The target is an antitoxin of the YwqK family from Bacteroidota, possibly just one domain of it. The site is a surface of strands and loops mixing charged, aromatic and aliphatic side chains, and the binder is a nanobody.

Target: MLKRMLYLSLMIVFTFNSLSAQKNEVEYKRLTEREKGIYYFNESLYSGSCFENYPNGQKGMEGAFKNGKRDGVWTWYYENGAKKRETVYCEGKIQGVSKIWYKNGNERFK

Starting nanobody: EVQLVESGGGLVQPGGSLRLSCAASGSISSLLLMAWYRQAPGKGRELVAGIFSTGTTEYADSVKGRFTISRDNAKNTLYLQMNSLRPEDTAVYYCAFEGEEGSPYDDPYYWGQGTLVTVSS

Modelled complex:
Amino acid sequence: MLKRMLYLSLMIVFTFNSLSAQKNEVEYKRLTEREKGIYYFNESLYSGSCFENYPNGQKGMEGAFKNGKRDGVWTWYYENGAKKRETVYCEGKIQGVSKIWYKNGNERFK
Amino acid sequence: EVQLVESGGGLVQPGGSLRLSCAASGSISSLLLMAWYRQAPGKGRELVAGIFSTGTTEYADSVKGRFTISRDNAKNTLYLQMNSLRPEDTAVYYCAFEGEEGSPYDDPYYWGQGTLVTVSS
């Protein structure tokens, strides 16, 4: 009995930790920009991953939000899967120089 | 809503200089890049110079040291000073403004109609 109760307790903890470690991910069109550069999901400032695909299913865009603002590396793609643009955000503001490419994979600035 | 009008193109001899201007009108909100592109006869359109929203400038290798991009925010005008011009610089030059936001198939590019630069004897 004691070992079964401990096992069930550990199983619950592991299941709980597994569920709580689940990544937030929302399609961009499901977000609402209520103020310039500030995004909500279901009435709350959004924190988590974001993506959008072309109609052909190819990844078109991906990035993350923190407290409703773009944060970290954002990547846009062409329909053929090649990178189009890579921009770093901090608290919704662009940081540094964005990398941009032609559709053939060559950088637009060398 | 954004309109871009280039000017300053023309015929110039090799070694000469030209200054291109791009006047922007309308509402410009979240810009990533203000840039000059060019398209030579029979070739694809290529990036020449750009100013990112951070203020950082970048140039294509073929024009480094000869061309200078700048902007006047009070006049909403982008400039390209072109020095030491070569016949290979002959092209239609386009001004382009790119926004920072959107889904992958929203293209916030705004383009001018182009100004012709001919470098010939």

Every structure and binding outcome here comes from computation, and none was measured. Numbering is sequential along each chain, not an antibody scheme. Substituted residues are the binder's, and the partners they touch are the target's. The starting design is our first lead.

Problem: Step 1 makes L32→S in CDR1 and G102→P in CDR3. L32 rests against R85, and G102's backbone hydrogen-bonds to W76. Is predicted binding tighter or looser?

Solution: Looser, with no reliable pose. Proline may bend the loop away from W76, though serine also offers R85 less surface.

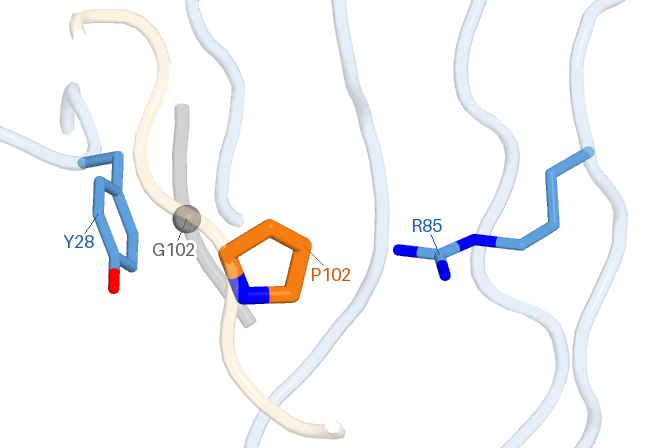
G102→P overlaid on the lead's pose near Y28 and R85, with the old side chain gray, the new one orange and target residues blue. These views use one predicted model apiece and draw its polar contacts as dashes; the text follows the consensus of the predictions, so the two can differ.

Problem: Step 2 combines G50→T in CDR2 with G99→Y and Y105→K in CDR3. G50 grazes F109, G99's backbone bonds to R85, and Y105 lies against E52, Y54 and P55, hydrogen-bonding to E52. Does this weaken or strengthen modelled binding?

Solution: It weakens it, leaving the placement uncertain. Enlarging both glycines may crowd the interface.

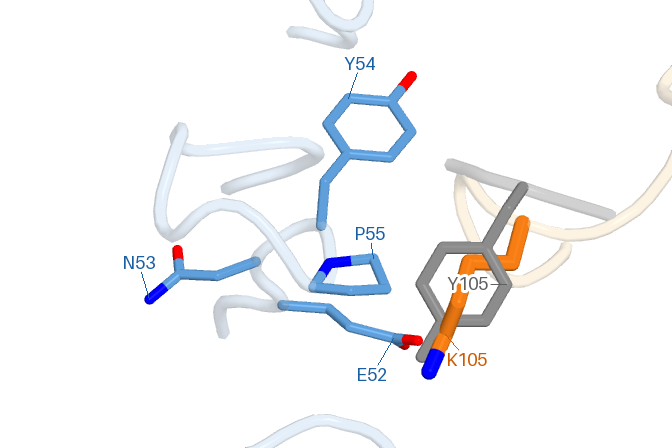
Y105→K beside target E52, Y54 and P55.

Problem: Step 3 makes F52→Y in CDR2 and E98→R in CDR3. F52 covers V97, S98 and F109, while E98 brushes R85 and R108. True or false: this costs predicted binding.

Solution: True, and no dependable complex emerges. The new arginine plausibly repels the target's arginines.

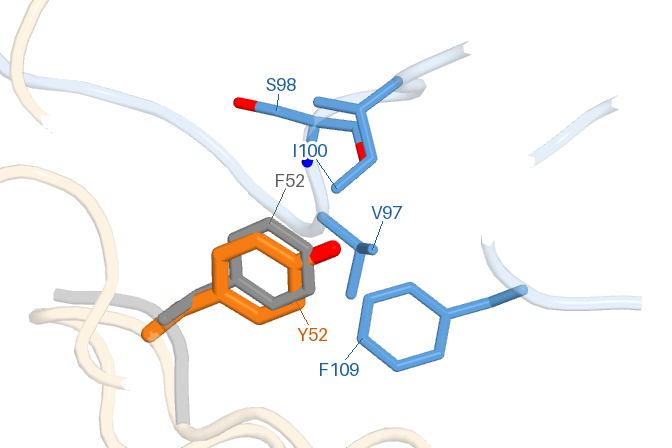
F52→Y overlaid on the lead's pose near target V97, S98 and F109.

Problem: Step 4 tries P104→N and Y105→H in CDR3. P104 nestles among E52, Y54, G60 and M61, and Y105 adjoins E52, Y54 and P55. Is the modelled grip tighter or looser?

Solution: Looser, without a settled pose. Polar asparagine may be a poor match for Y54 and M61.

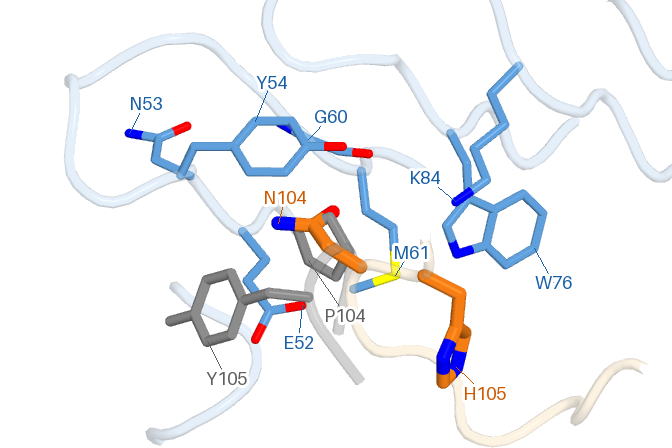
P104→N and Y105→H near target E52, Y54 and M61.

Problem: Step 5 brings S53→G in CDR2, G102→A and Y105→L. S53 skims I94, G102 bonds to W76, and Y105 meets E52, Y54 and P55. Does predicted binding weaken or strengthen?

Solution: It weakens, and the pose is unresolved. Position 102 may need glycine's backbone freedom.

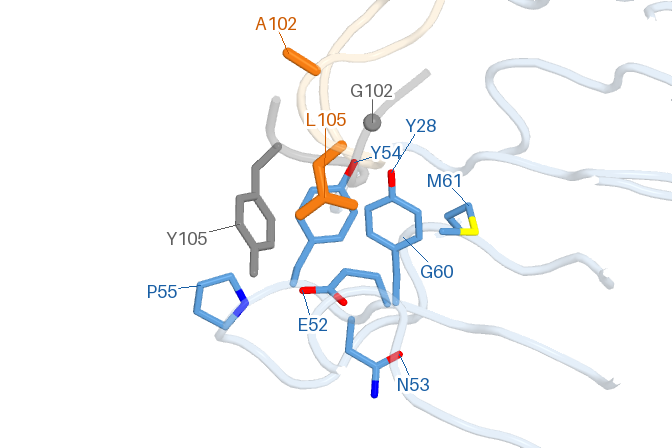
Y105→L and G102→A near target Y28, E52 and Y54.

Problem: Step 6 joins L33→E in CDR1 to G102→D and S103→N in CDR3. L33 grazes I100, G102 bonds to W76, and S103 hydrogen-bonds to E52. True or false: modelled binding suffers.

Solution: True, with no trustworthy placement. Losing glycine is again a suspect, as is putting a charge beside nonpolar I100.

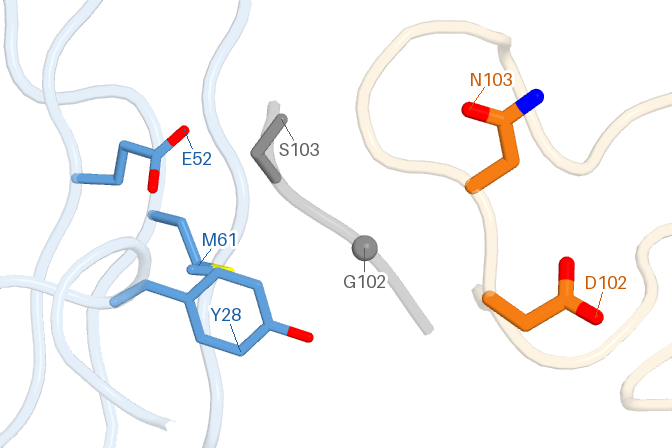
G102→D and S103→N overlaid on the lead's pose near target Y28, E52 and M61.

Problem: Step 7 makes L32→I, L33→V and, in CDR3, E100→I. L32 contacts R85, L33 brushes I100, and E100 leans on I94 while its backbone bonds to R85 and Y89. Is predicted binding tighter or looser?

Solution: Looser, with the pose in doubt. All the new residues branch near the backbone, which might distort the loops.

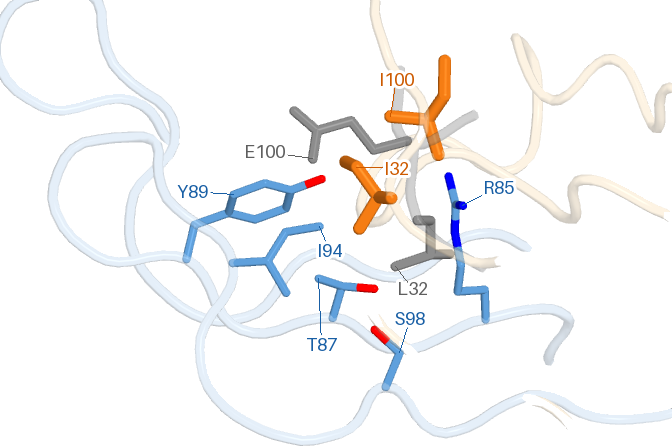
E100→I and L32→I overlaid on the lead's pose near target R85, Y89 and I94.

Problem: Step 8 changes CDR2 with S53→D and E58→Q. S53 skims I94, and E58 lies against F109. Does modelled binding weaken or strengthen?

Solution: It weakens, and no clear pose forms. Aspartate may be unwelcome beside I94, but the contacts don't settle it.

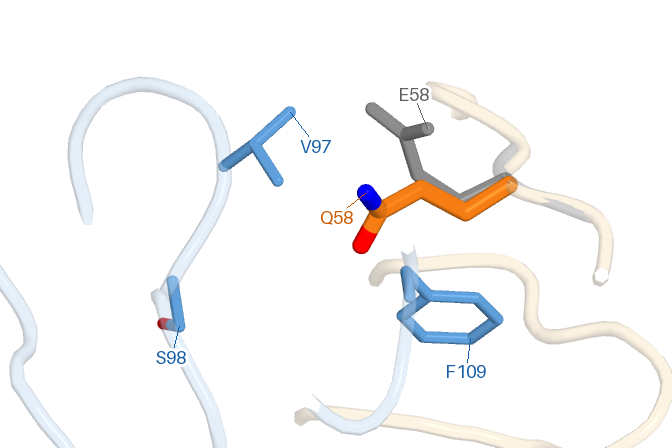
E58→Q overlaid on the lead's pose near target V97 and F109.

Problem: Step 9 tries L32→M, F52→D and G102→Q. L32 meets R85, F52 covers V97, S98 and F109, and G102 bonds to W76. True or false: predicted binding drops.

Solution: True, and the placement is unreliable. Trading a ring for a charge on a largely nonpolar patch is probably costly.

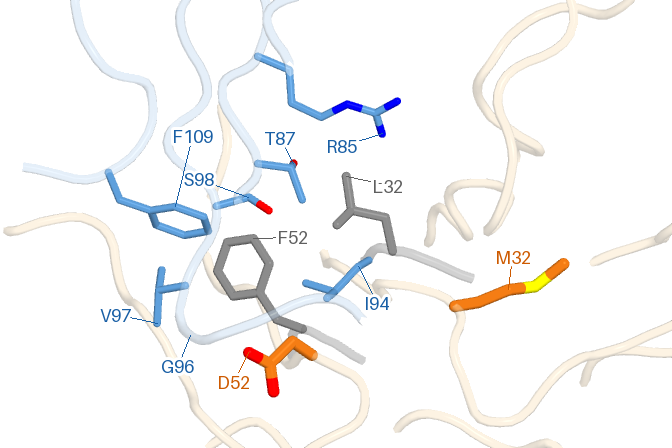
L32→M and F52→D overlaid on the lead's pose near target R85, V97 and F109.

Problem: Step 10 pairs S29→D in CDR1 with E101→Q in CDR3. S29 only grazes K36, and E101 only grazes R70. Is modelled binding tighter or looser?

Solution: Tighter, so both substitutions enter the current lead. D29's backbone bonds to K36. Q101's backbone bonds to R70, and the residue settles against W76 and R85, although binder E100 loses its backbone bond to R85. Aspartate complements lysine, and a neutral amide may sit more comfortably on tryptophan than a charge does.

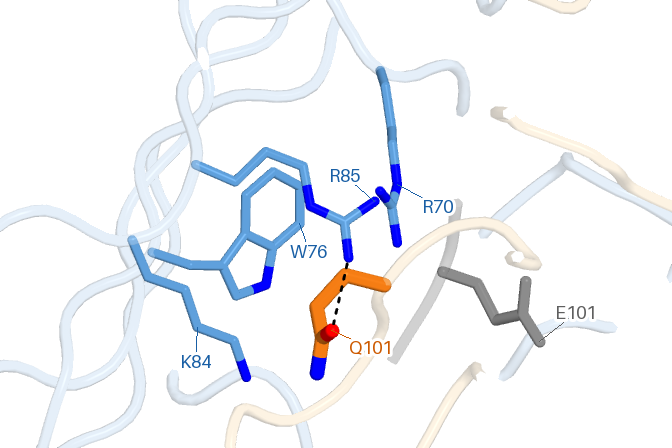
E101→Q among target R70, W76 and R85.

Problem: Step 11 makes L33→A, Q101→D and, in CDR3, Y109→F. L33 brushes I100, Q101 engages R70, W76 and R85, and Y109 hydrogen-bonds to R108. Does predicted binding weaken or strengthen?

Solution: It weakens sharply, with no credible pose. Short, charged aspartate probably cannot reproduce glutamine's fit against W76.

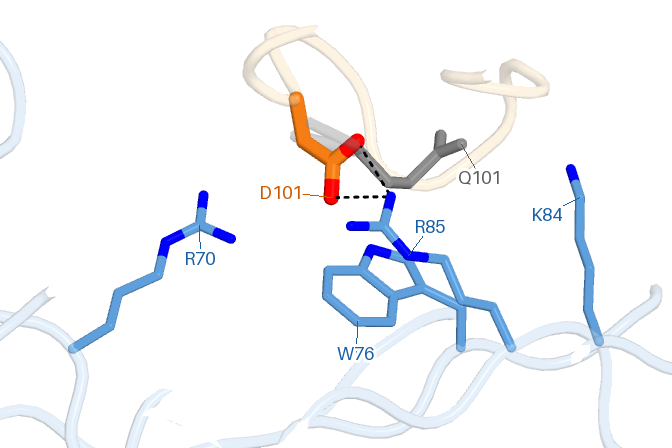
Q101→D near target R70, W76 and R85.

Problem: Step 12 tries G50→N and E58→M. G50 skims F109, and E58 rests on it. True or false: this costs modelled binding.

Solution: True, by a wide margin, and the pose is uncertain. As in step 2, there may be little room at position 50.

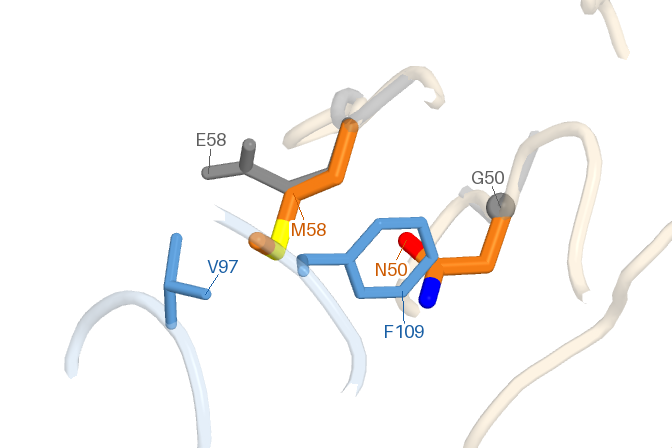
E58→M and G50→N overlaid on the lead's pose near target V97 and F109.

Problem: Step 13 combines F52→M, E98→Y and Q101→K. In the current lead, F52 covers V97 and S98, E98 forms a salt bridge with R85, and Q101 meets R70, W76 and R85. Is predicted binding tighter or looser?

Solution: Far looser, with no stable placement. Removing the salt bridge while adding lysine near arginines likely spoils the charge match.

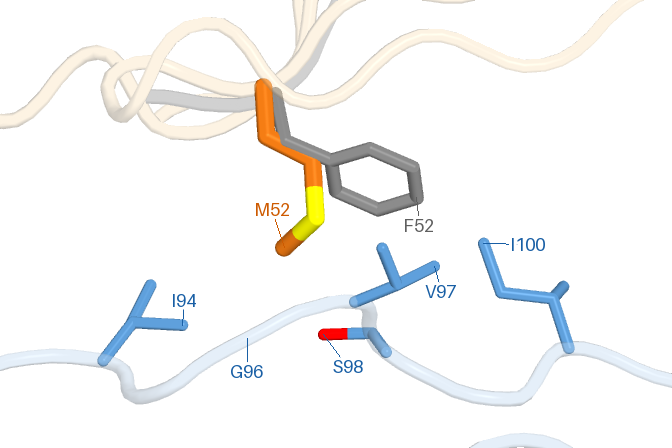
F52→M overlaid on the lead's pose near target V97, S98 and I100.

Problem: Step 14 makes E58→D, with P108→A and Y109→G in CDR3. E58 rests on F109, P108 grazes R85, and Y109 bonds to target R108. Does modelled binding weaken or strengthen?

Solution: It weakens. D58 keeps the F109 contact and bonds to K110's backbone, but A108 and G109 make no lasting target contact. Swapping out proline and introducing glycine may leave CDR3 too floppy.

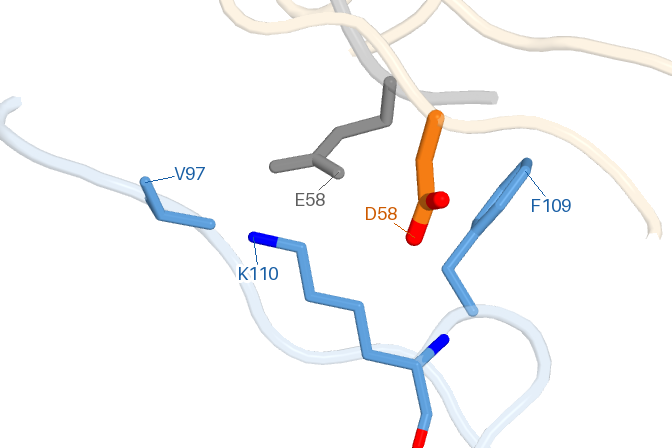
E58→D beside target F109 and K110.

Problem: Step 15 brings S30→I and L32→I in CDR1, plus Y109→D. S30 brushes K36, L32 contacts R85 and S98, and Y109 bonds to R108. True or false: predicted binding falls.

Solution: False, it holds about steady, and the current lead stays. I30 leans on K36, I32 keeps R85, and D109 makes no persistent contact. Elsewhere, binder T54 gains contact with G96, and binder E100 with Y89. Gains and losses seem to cancel, so Y109's bond looks dispensable.

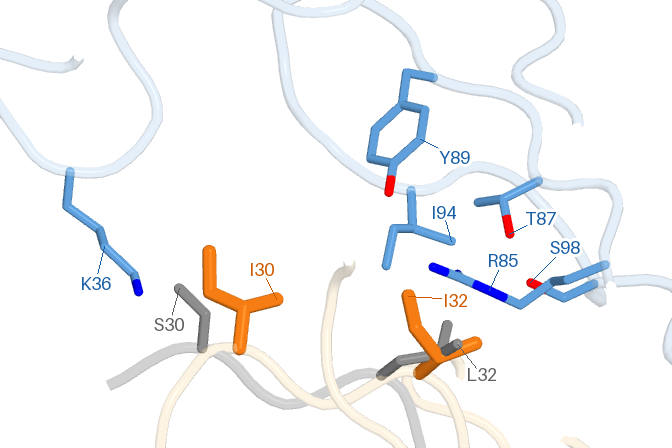
L32→I and S30→I near target K36 and R85.

Problem: Step 16 reworks CDR3 with E98→G, S103→D and P104→R. E98 pairs with R85, S103 bonds to E52, and P104 sits among E52, Y54, G60 and M61. Is modelled binding tighter or looser?

Solution: Much looser, without a convincing pose. The salt bridge is removed, aspartate may repel E52, and arginine may not fit proline's niche.

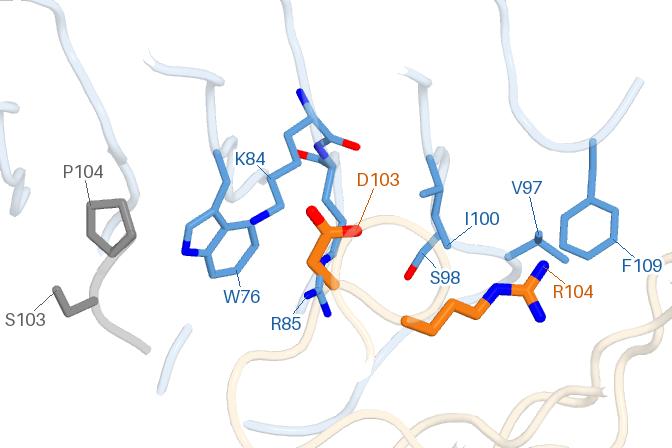
P104→R and S103→D overlaid on the lead's pose, with target W76, R85 and F109.

Problem: Step 17 makes F52→W, G99→K and Y105→G. F52 covers V97 and S98, G99 grazes R85, and Y105 lies on E52, Y54 and P55. Does predicted binding weaken or strengthen?

Solution: It strengthens greatly, and all three join the current lead. W52 extends the packing to I100 and F109, K99's backbone bonds to R85, and G105 has no regular partner. Binder T54, D61 and E100 gain contacts with G96, K110 and Y89, respectively. Tryptophan's broad ring probably fills the nonpolar patch better, though its share isn't isolated. Evidently, position 99 can hold a long side chain and 105 can do without a ring.

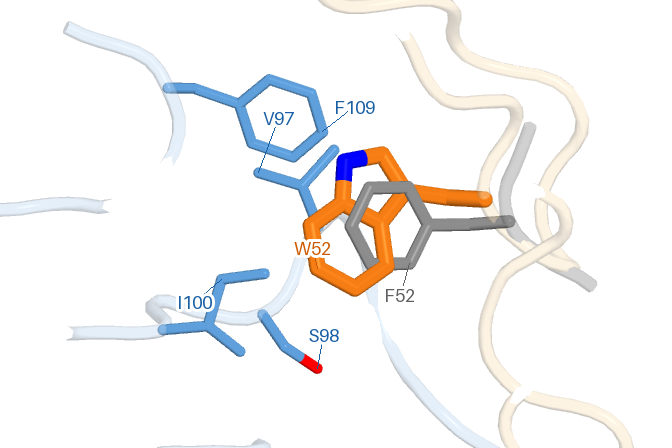
F52→W against target V97, S98, I100 and F109.

Problem: Step 18 tries T54→S in CDR2, P104→I and G105→F. T54 rests on G96, P104 sits among E52, Y54, G60 and M61, and G105 has no steady partner. True or false: this costs modelled binding.

Solution: False, binding is predicted to improve, and all three are kept. I104 retains proline's partners, adds N53 and bonds to E52 through its backbone, plausibly using the amide hydrogen that proline lacks. F105 covers E52, Y54 and P55, and binder S103 reaches Y28. These gains apparently outweigh S54's fainter touch on G96, the loss of D29's packing and salt bridge with K36, and L33's lost contact with F109.

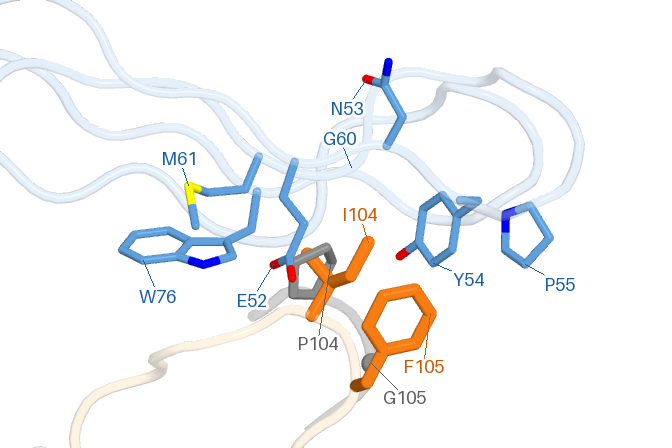
P104→I and G105→F against target E52, Y54, P55 and M61.

The best design carries S29→D, F52→W, T54→S, G99→K, E101→Q, P104→I and Y105→F. It has a confidently modelled interface and is predicted to bind far better than the start.

Best design: EVQLVESGGGLVQPGGSLRLSCAASGSIDSLLLMAWYRQAPGKGRELVAGIWSSGTTEYADSVKGRFTISRDNAKNTLYLQMNSLRPEDTAVYYCAFEKEQGSIFDDPYYWGQGTLVTVSS

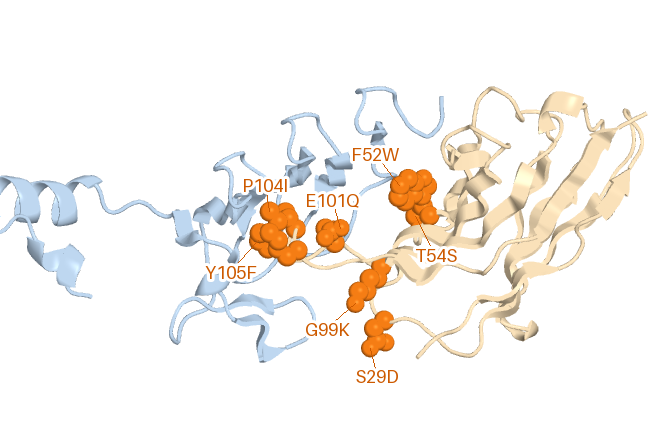
The whole final complex, target pale blue and binder pale orange, with side chains that differ from the start as orange spheres.

What does this target want? Substitutions always came in groups, so single-position preferences are inferences. The predictions favor tryptophan at binder position 52, over target V97, S98, I100 and F109, and a nonpolar residue at 104, ideally isoleucine with phenylalanine at 105, around target E52 and Y54. Within CDR3, they favor glutamate at 98 for R85, glutamate at 100 for Y89 and I94, neutral glutamine at 101 and glycine at 102 for W76, and serine at 103 for E52. Binder L32, T56 and E58 add packing, while framework Y37, L47 and D61 hold the target's Y102 and R108 to K110.

The predictions argue against replacing binder G50, E98 or G102, putting a charge at 101, or placing small polar or charged side chains at 52 and 104.